Interviewer: The binder covers a surface of helices, strands and loops on a bacterial protein, or perhaps one domain of it, listed as uncultured bacterium extrachromosomal DNA RGI02237.

The target reads: MDQFVSQLQAHFDDLLTNGREIAVQVRIFDDGSGMSFEEEYDGIELSEIIDNWMNENTVNHRYSLQTATENRLNFTQVRIPLYDERGRAMDAKRFVNQLRKYLRAEPYKLTTKDSTRGLGMGIIVIGEK

The starting minibinder reads: SLSREEVLSIAKENRAFPPKFPADRLLFMYVMEDYVAELGISLNDIAYEVVGEIEGDDDEGNSLANISVEKFNEILDKVIAKLEQ

Computed backbone of the complex, before any changes:
């Protein structure tokens, strides 16, 4: 067996099992309202709501909340699935789009925009009209 | 792990014969990024340089899972150039 092919296949199998690492940044747009990640929804802070979502949507619950301020959450080492539930290849855009949709839905109904930078950075902005 | 010469050989092979489907091009880049990172090369920075920031909506056509052969080749050309330095 070609040793290059064996190493590439083993690495791909590792990604399939352990997910692919990205970073995710969540920001609150400064519109002067004073909104922060400490805002509560049914007694739960928005930062915790997002952290719980990360826990439930990362491969083997693997992610790190590196920085948390009143208006910025920086997640690193976020392990995303290689494929989504429809069998399509997952990228940072599709992953943060799922979080964006979660935050736009009941009960939160947050205004959200998302973007991505390259292969490994997903960005969500909350409250920018 | 793979040596610099082995990584370069793989990059050149896939530049000469790009994967036919966009998802396979993306998945190849996922494998390659880890190997080139061990050599001090950020494939993510190169990809950002080539494709820029992709702003979101629900249009799946903007996903990197739909990356064109032209952009894939542009990324690989830059990777190969760095590997040859």
């Amino acid at each position: 067996m070609d040793q290059f092919v064996s190493q590439l296949q083993a690495h791909f199998d590792d990604l399939l099992t352990n997910g692919r690492e990205i970073a995710v940044q969540v920001r609150i747009f400064d519109d002067g309202s004073g909104m922060s990640f400490e805002e509560e929804y049914d007694g739960i802070e928005l930062s915790e709501i997002i952290d719980n979502w990360m826990n439930e949507n990362t491969v083997n619950h693997r992610y790190s909340l590196q920085t948390a301020t009143e208006n910025r959450l920086n997640f690193t080492q976020v392990r995303i699935p290689l494929y989504d539930e429809r069998g399509r290849a997952m990228d940072a855009k599709r992953f943060v789009n799922q979080l964006r949709k979660y935050l736009r839905a009941e009960p939160y109904k947050l205004t959200t925009k998302d973007s991505t930078r390259g292969l490994g950075m997903g960005i969500i902005v909350i409250g920018e009209k | 792990s793979l040596s610099r010469e082995e990584v370069l050989s793989i990059a050149k092979e896939n530049r000469a014969f790009p994967p036919k489907f966009p998802a396979d091009r993306l998945l190849f880049m996922y494998v390659m990024e880890d190997y080139v990172a061990e050599l001090g090369i950020s494939l993510n920075d190169i990809a950002y340089e080539v494709v820029g920031e992709i702003e979101g909506d629900d249009d799946e056509g903007n996903s990197l899972a739909n990356i064109s052969v032209e952009k894939f080749n542009e990324i690989l050309d830059k990777v190969i150039a760095k590997l040859e330095q």

What does that surface offer?

Designer: A hydrophobic patch around Leu8, Phe12 and Tyr83, a strand leading to Leu119, and many arginines and lysines. All structures and binding changes here are computed, not measured.

Interviewer: How does Tyr48→Pro + Asp58→Glu in the binder alter the interaction?

Designer: It is predicted to be greatly diminished, with no reliable pose. Tyr48 originally rests against target Arg117, and Asp58 pairs with target Arg100. Proline may disrupt helix 3, but the edits' effects cannot be separated.

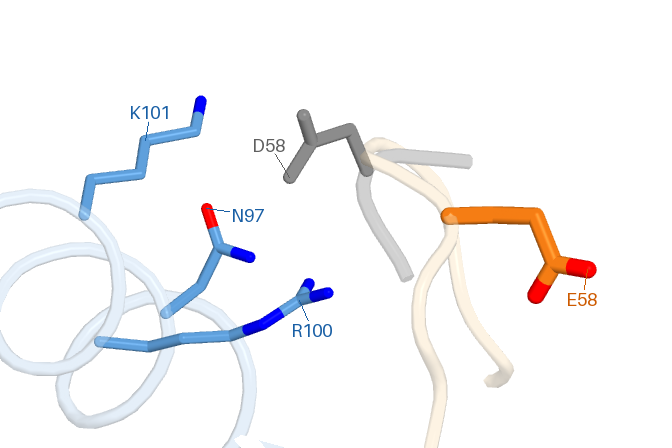
Asp58→Glu on the earlier pose near target Asn97, Arg100 and Lys101, with the old side chain gray, the new orange and the target blue. In every panel, a dashed line is a polar contact in that particular model; the text goes by what most predictions agree on, which may be fewer bonds.

Interviewer: Does Val31→Ala push affinity up or down?

Designer: Down, in the prediction. Alanine still touches target His11 and Phe12 from helix 2, but probably fills the space less well. Binder Ile10 and Tyr35 also lose contacts.

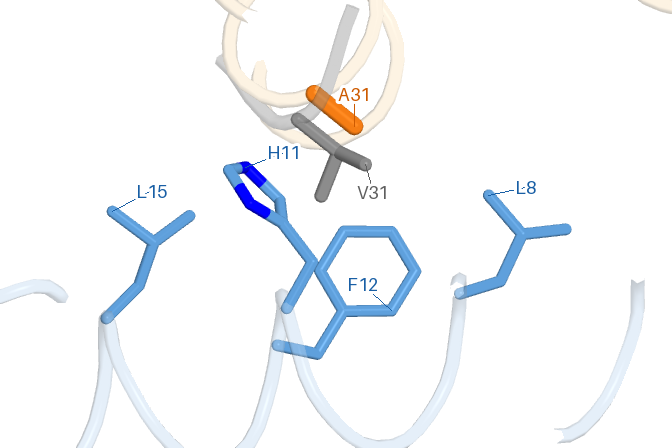
Val31→Ala beside target Leu8, His11, Phe12 and Leu15.

Interviewer: Would Glu6→Thr make binding worse or better?

Designer: Neither, as modelled. Both residues lie against target Phe4 from helix 1, so the charge seems dispensable. The starting design remains the running best.

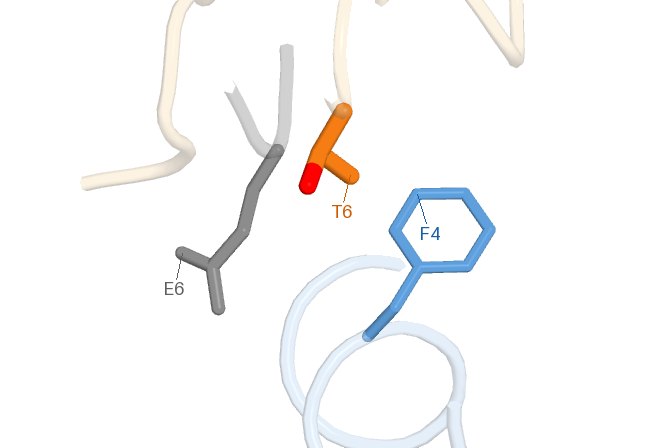
Glu6→Thr beside target Phe4.

Interviewer: Does Leu43→Phe show enhanced affinity over the running best?

Designer: No, predicted affinity is diminished. The ring keeps leucine's contact with target Leu119, but binder Ala47 loses its own, and Ile10 leaves target Leu8. Extra bulk on helix 3 may shift the fit.

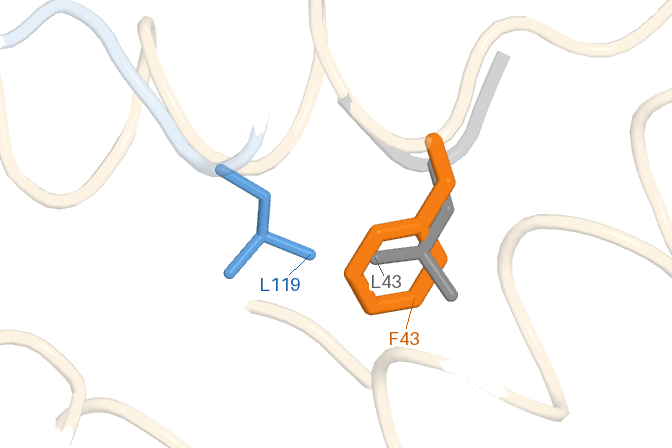
Leu43→Phe beside target Leu119.

Interviewer: What does Glu60→Trp do to the interaction?

Designer: It is expected to weaken. This loop residue trades salt bridges with target Arg86 and Arg88 for packing against Arg88 and Arg94. Despite gains elsewhere, binder Tyr30, Glu33 and Tyr35 lose polar contacts, suggesting the large ring unsettles the interface.

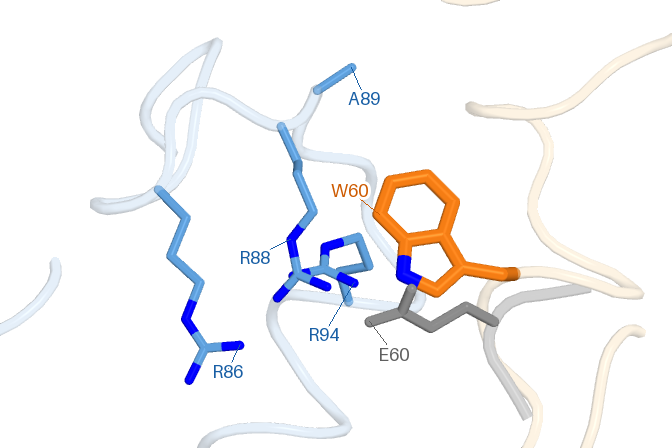
Glu60→Trp among target Arg86, Arg88, Ala89 and Arg94.

Interviewer: Which way does Ile54→Phe + Glu60→Ala move affinity?

Designer: Sharply down, the prediction says, leaving no dependable pose. In the running best, loop residue Ile54 bonds backbone to backbone with target Thr116, and Glu60 has its arginine partners. Either edit could be responsible.

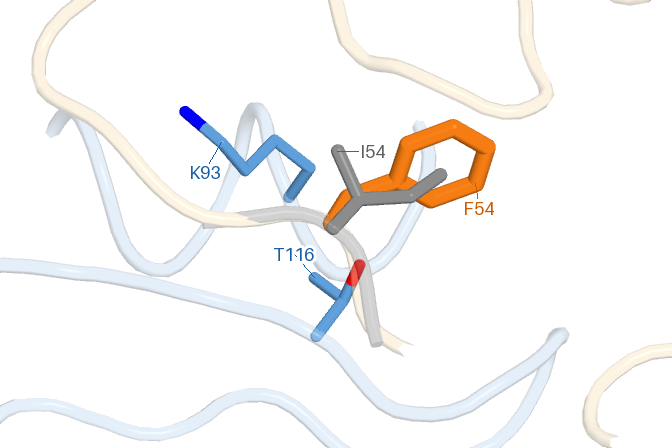
Ile54→Phe beside target Lys93 and Thr116.

Interviewer: Would Ala47→Pro make a worse binder or a better one?

Designer: Far worse, as computed, and the binder cannot be placed with confidence. Ala47 touches target Leu119 from helix 3, which proline, lacking a backbone NH, probably distorts.

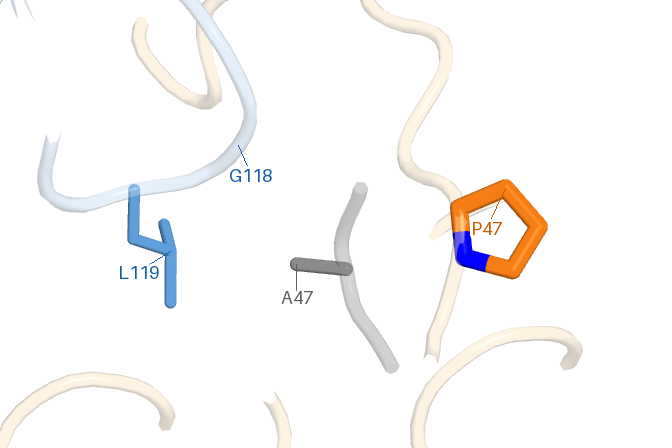
Ala47→Pro on the earlier pose beside target Gly118 and Leu119.

Interviewer: Does the Glu60→Asn mutant bind more tightly than the running best?

Designer: Yes, it is predicted to, and takes its place. Asparagine gives up the salt bridges and has no lasting target contact. However, binder Asp58 gains a salt bridge with target Arg94, and Gly56 switches its backbone hydrogen bond from target Asp114 to Lys93. A small polar residue may let the loop settle better than glutamate or tryptophan does.

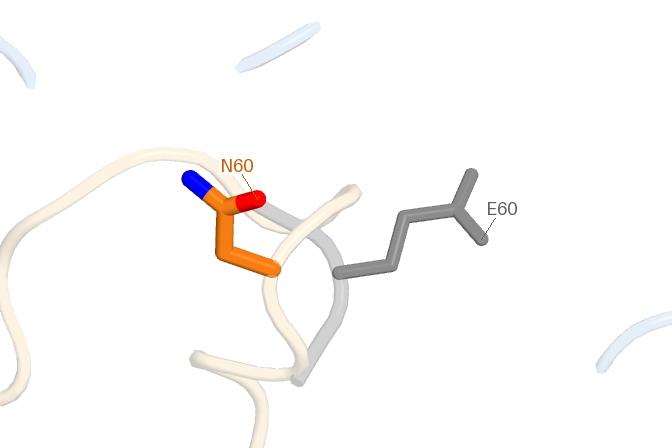
Glu60→Asn with the old binder laid onto the new pose and no target residue close enough to draw.

Interviewer: How does Leu27→Asn affect the interaction?

Designer: The modelled interaction is diminished. From helix 2, leucine nestles against target Phe12, Leu82 and Tyr83. Asparagine keeps Phe12 and hydrogen-bonds to Tyr83, but loses Leu82. That bond apparently cannot replace the hydrophobic coverage.

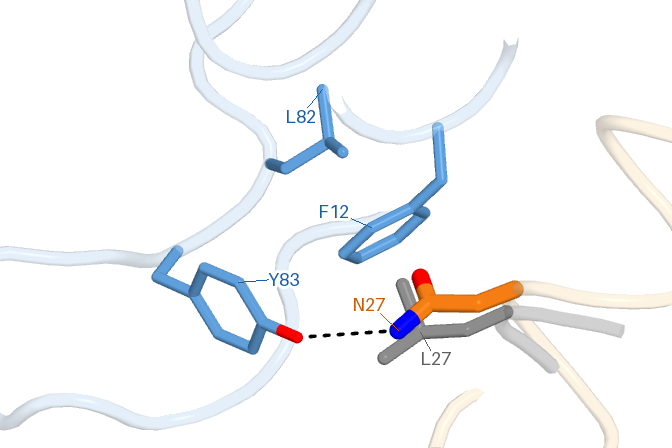
Leu27→Asn beside target Phe12, Leu82 and Tyr83.

Interviewer: Does Asn44→Ser send affinity up or down?

Designer: Up, by prediction, so it joins Asn60 in the running best. Asparagine on helix 3 hydrogen-bonds to the backbone of target Leu119 and Gly120. Serine keeps only the Leu119 bond but also presses against that residue, as binder Glu33 now does. The shorter side chain may allow a closer fit.

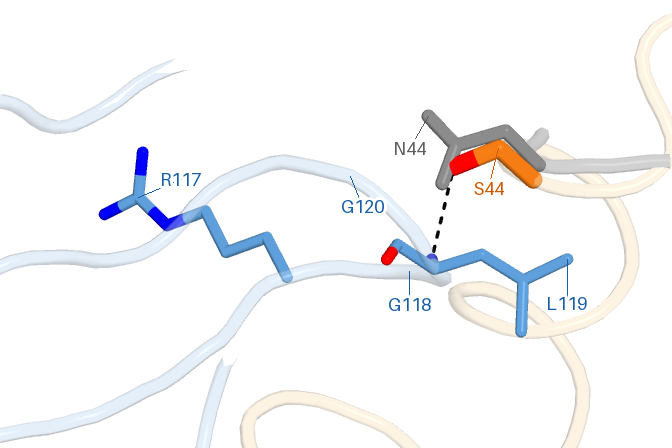
Asn44→Ser near target Arg117, Gly118, Leu119 and Gly120.

Interviewer: Would Ser63→Glu hurt binding or help it?

Designer: It is expected to hurt badly, with no trustworthy pose. This loop serine hydrogen-bonds to target Asp91. Glutamate would probably replace that bond with repulsion between negative charges.

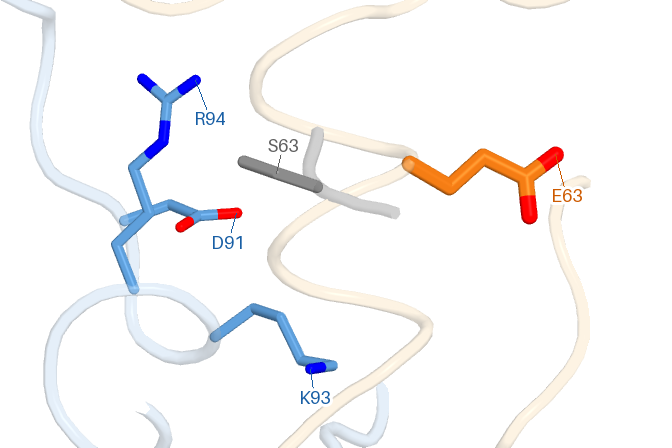
Ser63→Glu on the earlier pose near target Asp91, Lys93 and Arg94.

Interviewer: Is affinity enhanced with Ile54→Glu?

Designer: No, computed affinity falls steeply and the pose becomes uncertain. Besides its backbone bond to target Thr116, isoleucine now leans on target Lys93. Its branched, hydrophobic shape may support this strand-like pairing in a way glutamate cannot, even beside a lysine.

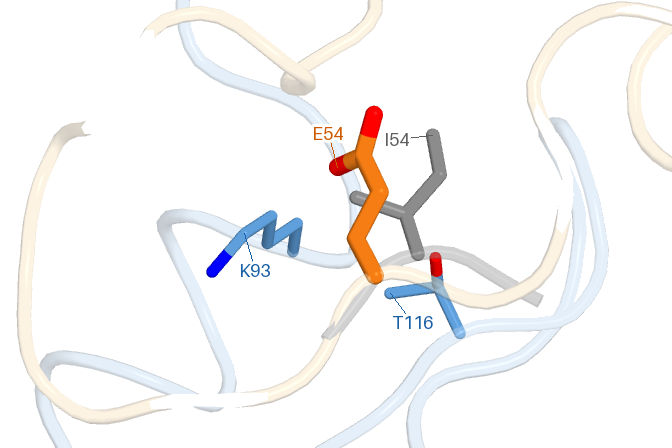
Ile54→Glu beside target Lys93 and Thr116.

Interviewer: How does Ala47→Arg change the interaction?

Designer: It is greatly diminished in the prediction, with no convincing pose. Arginine probably cannot fit where alanine meets target Leu119, and it brings positive charge near target Arg117.

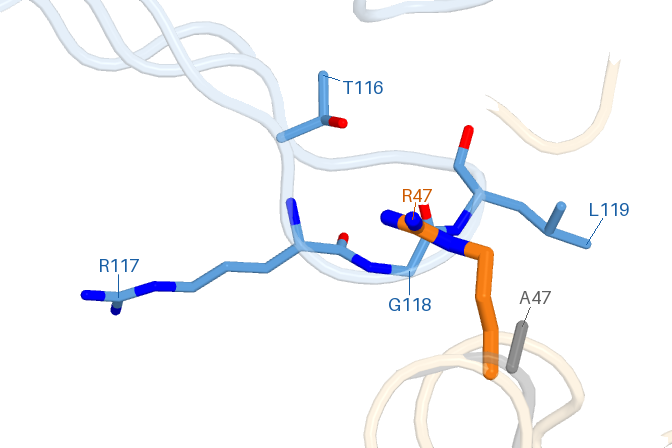
Ala47→Arg on the earlier pose near target Thr116, Arg117, Gly118 and Leu119.

Interviewer: Does Leu2→Ala raise affinity or lower it?

Designer: Neither, going by the prediction, so leucine stays. Alanine still touches target Phe4 from the start of the chain, and binder Val7 and Tyr35 now reach it too, perhaps compensating.

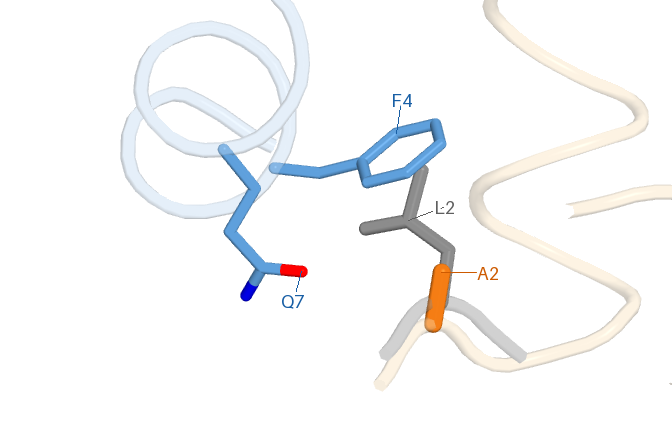
Leu2→Ala beside target Phe4 and Gln7.

Interviewer: Would binding be worse or better with Ala65→Phe?

Designer: Much worse, as modelled, and no credible pose emerges. This loop alanine sits against target Ala89, where there is probably too little room for a ring.

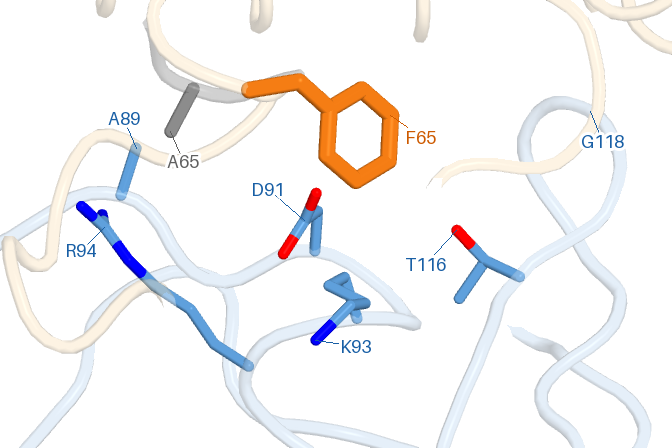
Ala65→Phe on the earlier pose near target Ala89, Asp91, Lys93 and Arg94.

Interviewer: Does the Glu53→Lys mutant gain affinity over the running best?

Designer: No, a large loss is predicted. The loop glutamate hydrogen-bonds to target Ser115 and forms a salt bridge with target Arg117. Lysine keeps only packing against Ser115, and its charge presumably repels the arginine.

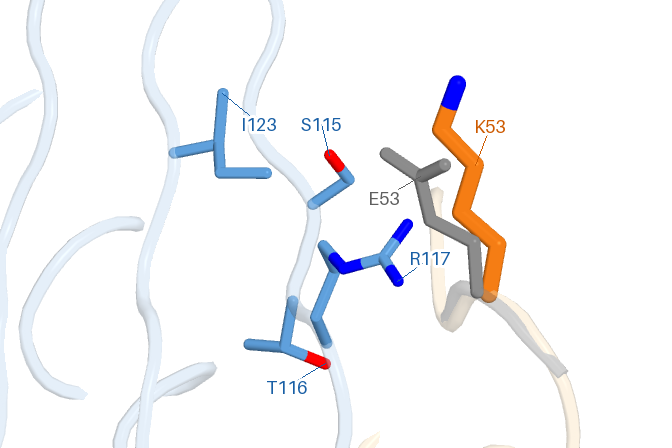
Glu53→Lys near target Ser115, Thr116, Arg117 and Ile123.

Interviewer: What does Leu64→Met do to the interaction?

Designer: The computed interaction is enhanced, and the edit is kept. This loop position retains its backbone hydrogen bond to target Asp91 and its contact with Leu119, and now packs against Asp91 too. Flexible methionine may fit between them better, although binder Ser44 loses its packing on Leu119.

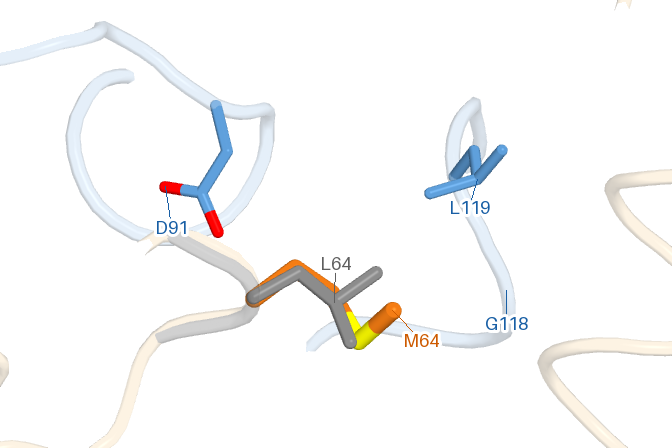
Leu64→Met near target Asp91, Gly118 and Leu119.

Interviewer: Does Tyr48→Arg move affinity up or down?

Designer: Far down, in the prediction. Arginine lies against target Arg117 as tyrosine does, but brings like charges together, the probable cause. Binder Leu27 and Val31 also lose contacts on the hydrophobic patch.

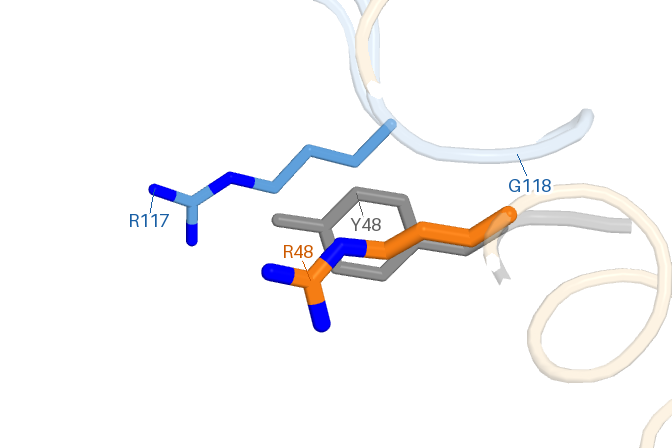
Tyr48→Arg beside target Arg117 and Gly118.

Interviewer: Would Ala11→Val + Leu27→Trp make binding worse or better?

Designer: Better, by prediction, and both are kept. Tryptophan retains leucine's contacts with target Phe12, Leu82 and Tyr83, reaches Ala89 and hydrogen-bonds to Tyr83, plausibly combining coverage with a polar bond. Position 11 on helix 1 has no persistent target contact before or after, but valine could act through the fold, so neither edit earns sole credit.

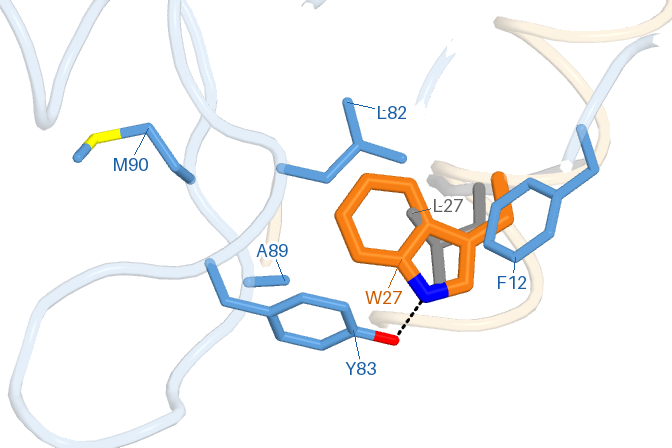
Leu27→Trp among target Phe12, Leu82, Tyr83, Ala89 and Met90.

Interviewer: Which design is best overall?

Designer: The one carrying Ala11→Val + Leu27→Trp + Asn44→Ser + Glu60→Asn + Leu64→Met. It is predicted to bind far better than the start, with a confidently modelled interface.

Its sequence is: SLSREEVLSIVKENRAFPPKFPADRLWFMYVMEDYVAELGISLSDIAYEVVGEIEGDDDNGNSMANISVEKFNEILDKVIAKLEQ

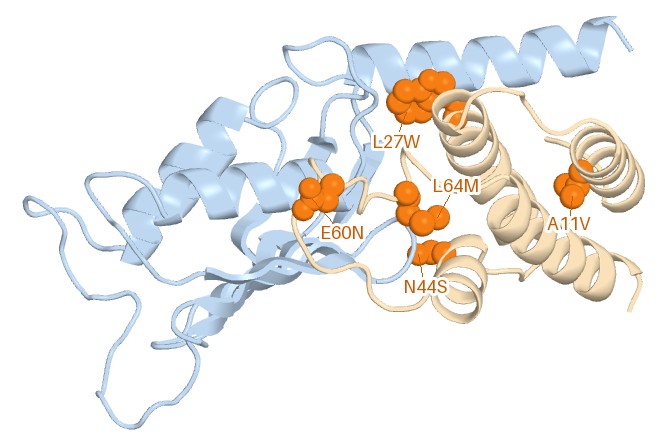
The whole final complex, with the target pale blue, the binder pale orange and changed side chains as orange spheres.

Interviewer: What does this target want from a binder?

Designer: The predictions favor substantial hydrophobic side chains over the target's Phe12 patch: binder Val31, and Trp27, seen only alongside Val11. Around target Leu119 they favor leucine at binder position 43, small residues at 44 and 47, and methionine at 64. Along the target's strand, binder Tyr48 and Glu53 suit Arg117, while Ile54 pairs with Thr116.

In the binder's loop, they favor Ser63 facing target Asp91, a small Ala65 and a neutral Asn60, with Asp57, Asp58 and Asp59 meeting the target's positive charges. Binder positions 2 and 6 appear tolerant. The predictions argue against positive charge near target Arg117, glutamate at binder 54 or 63, proline in helix 3, and bulky rings at binder 43, 60 or 65.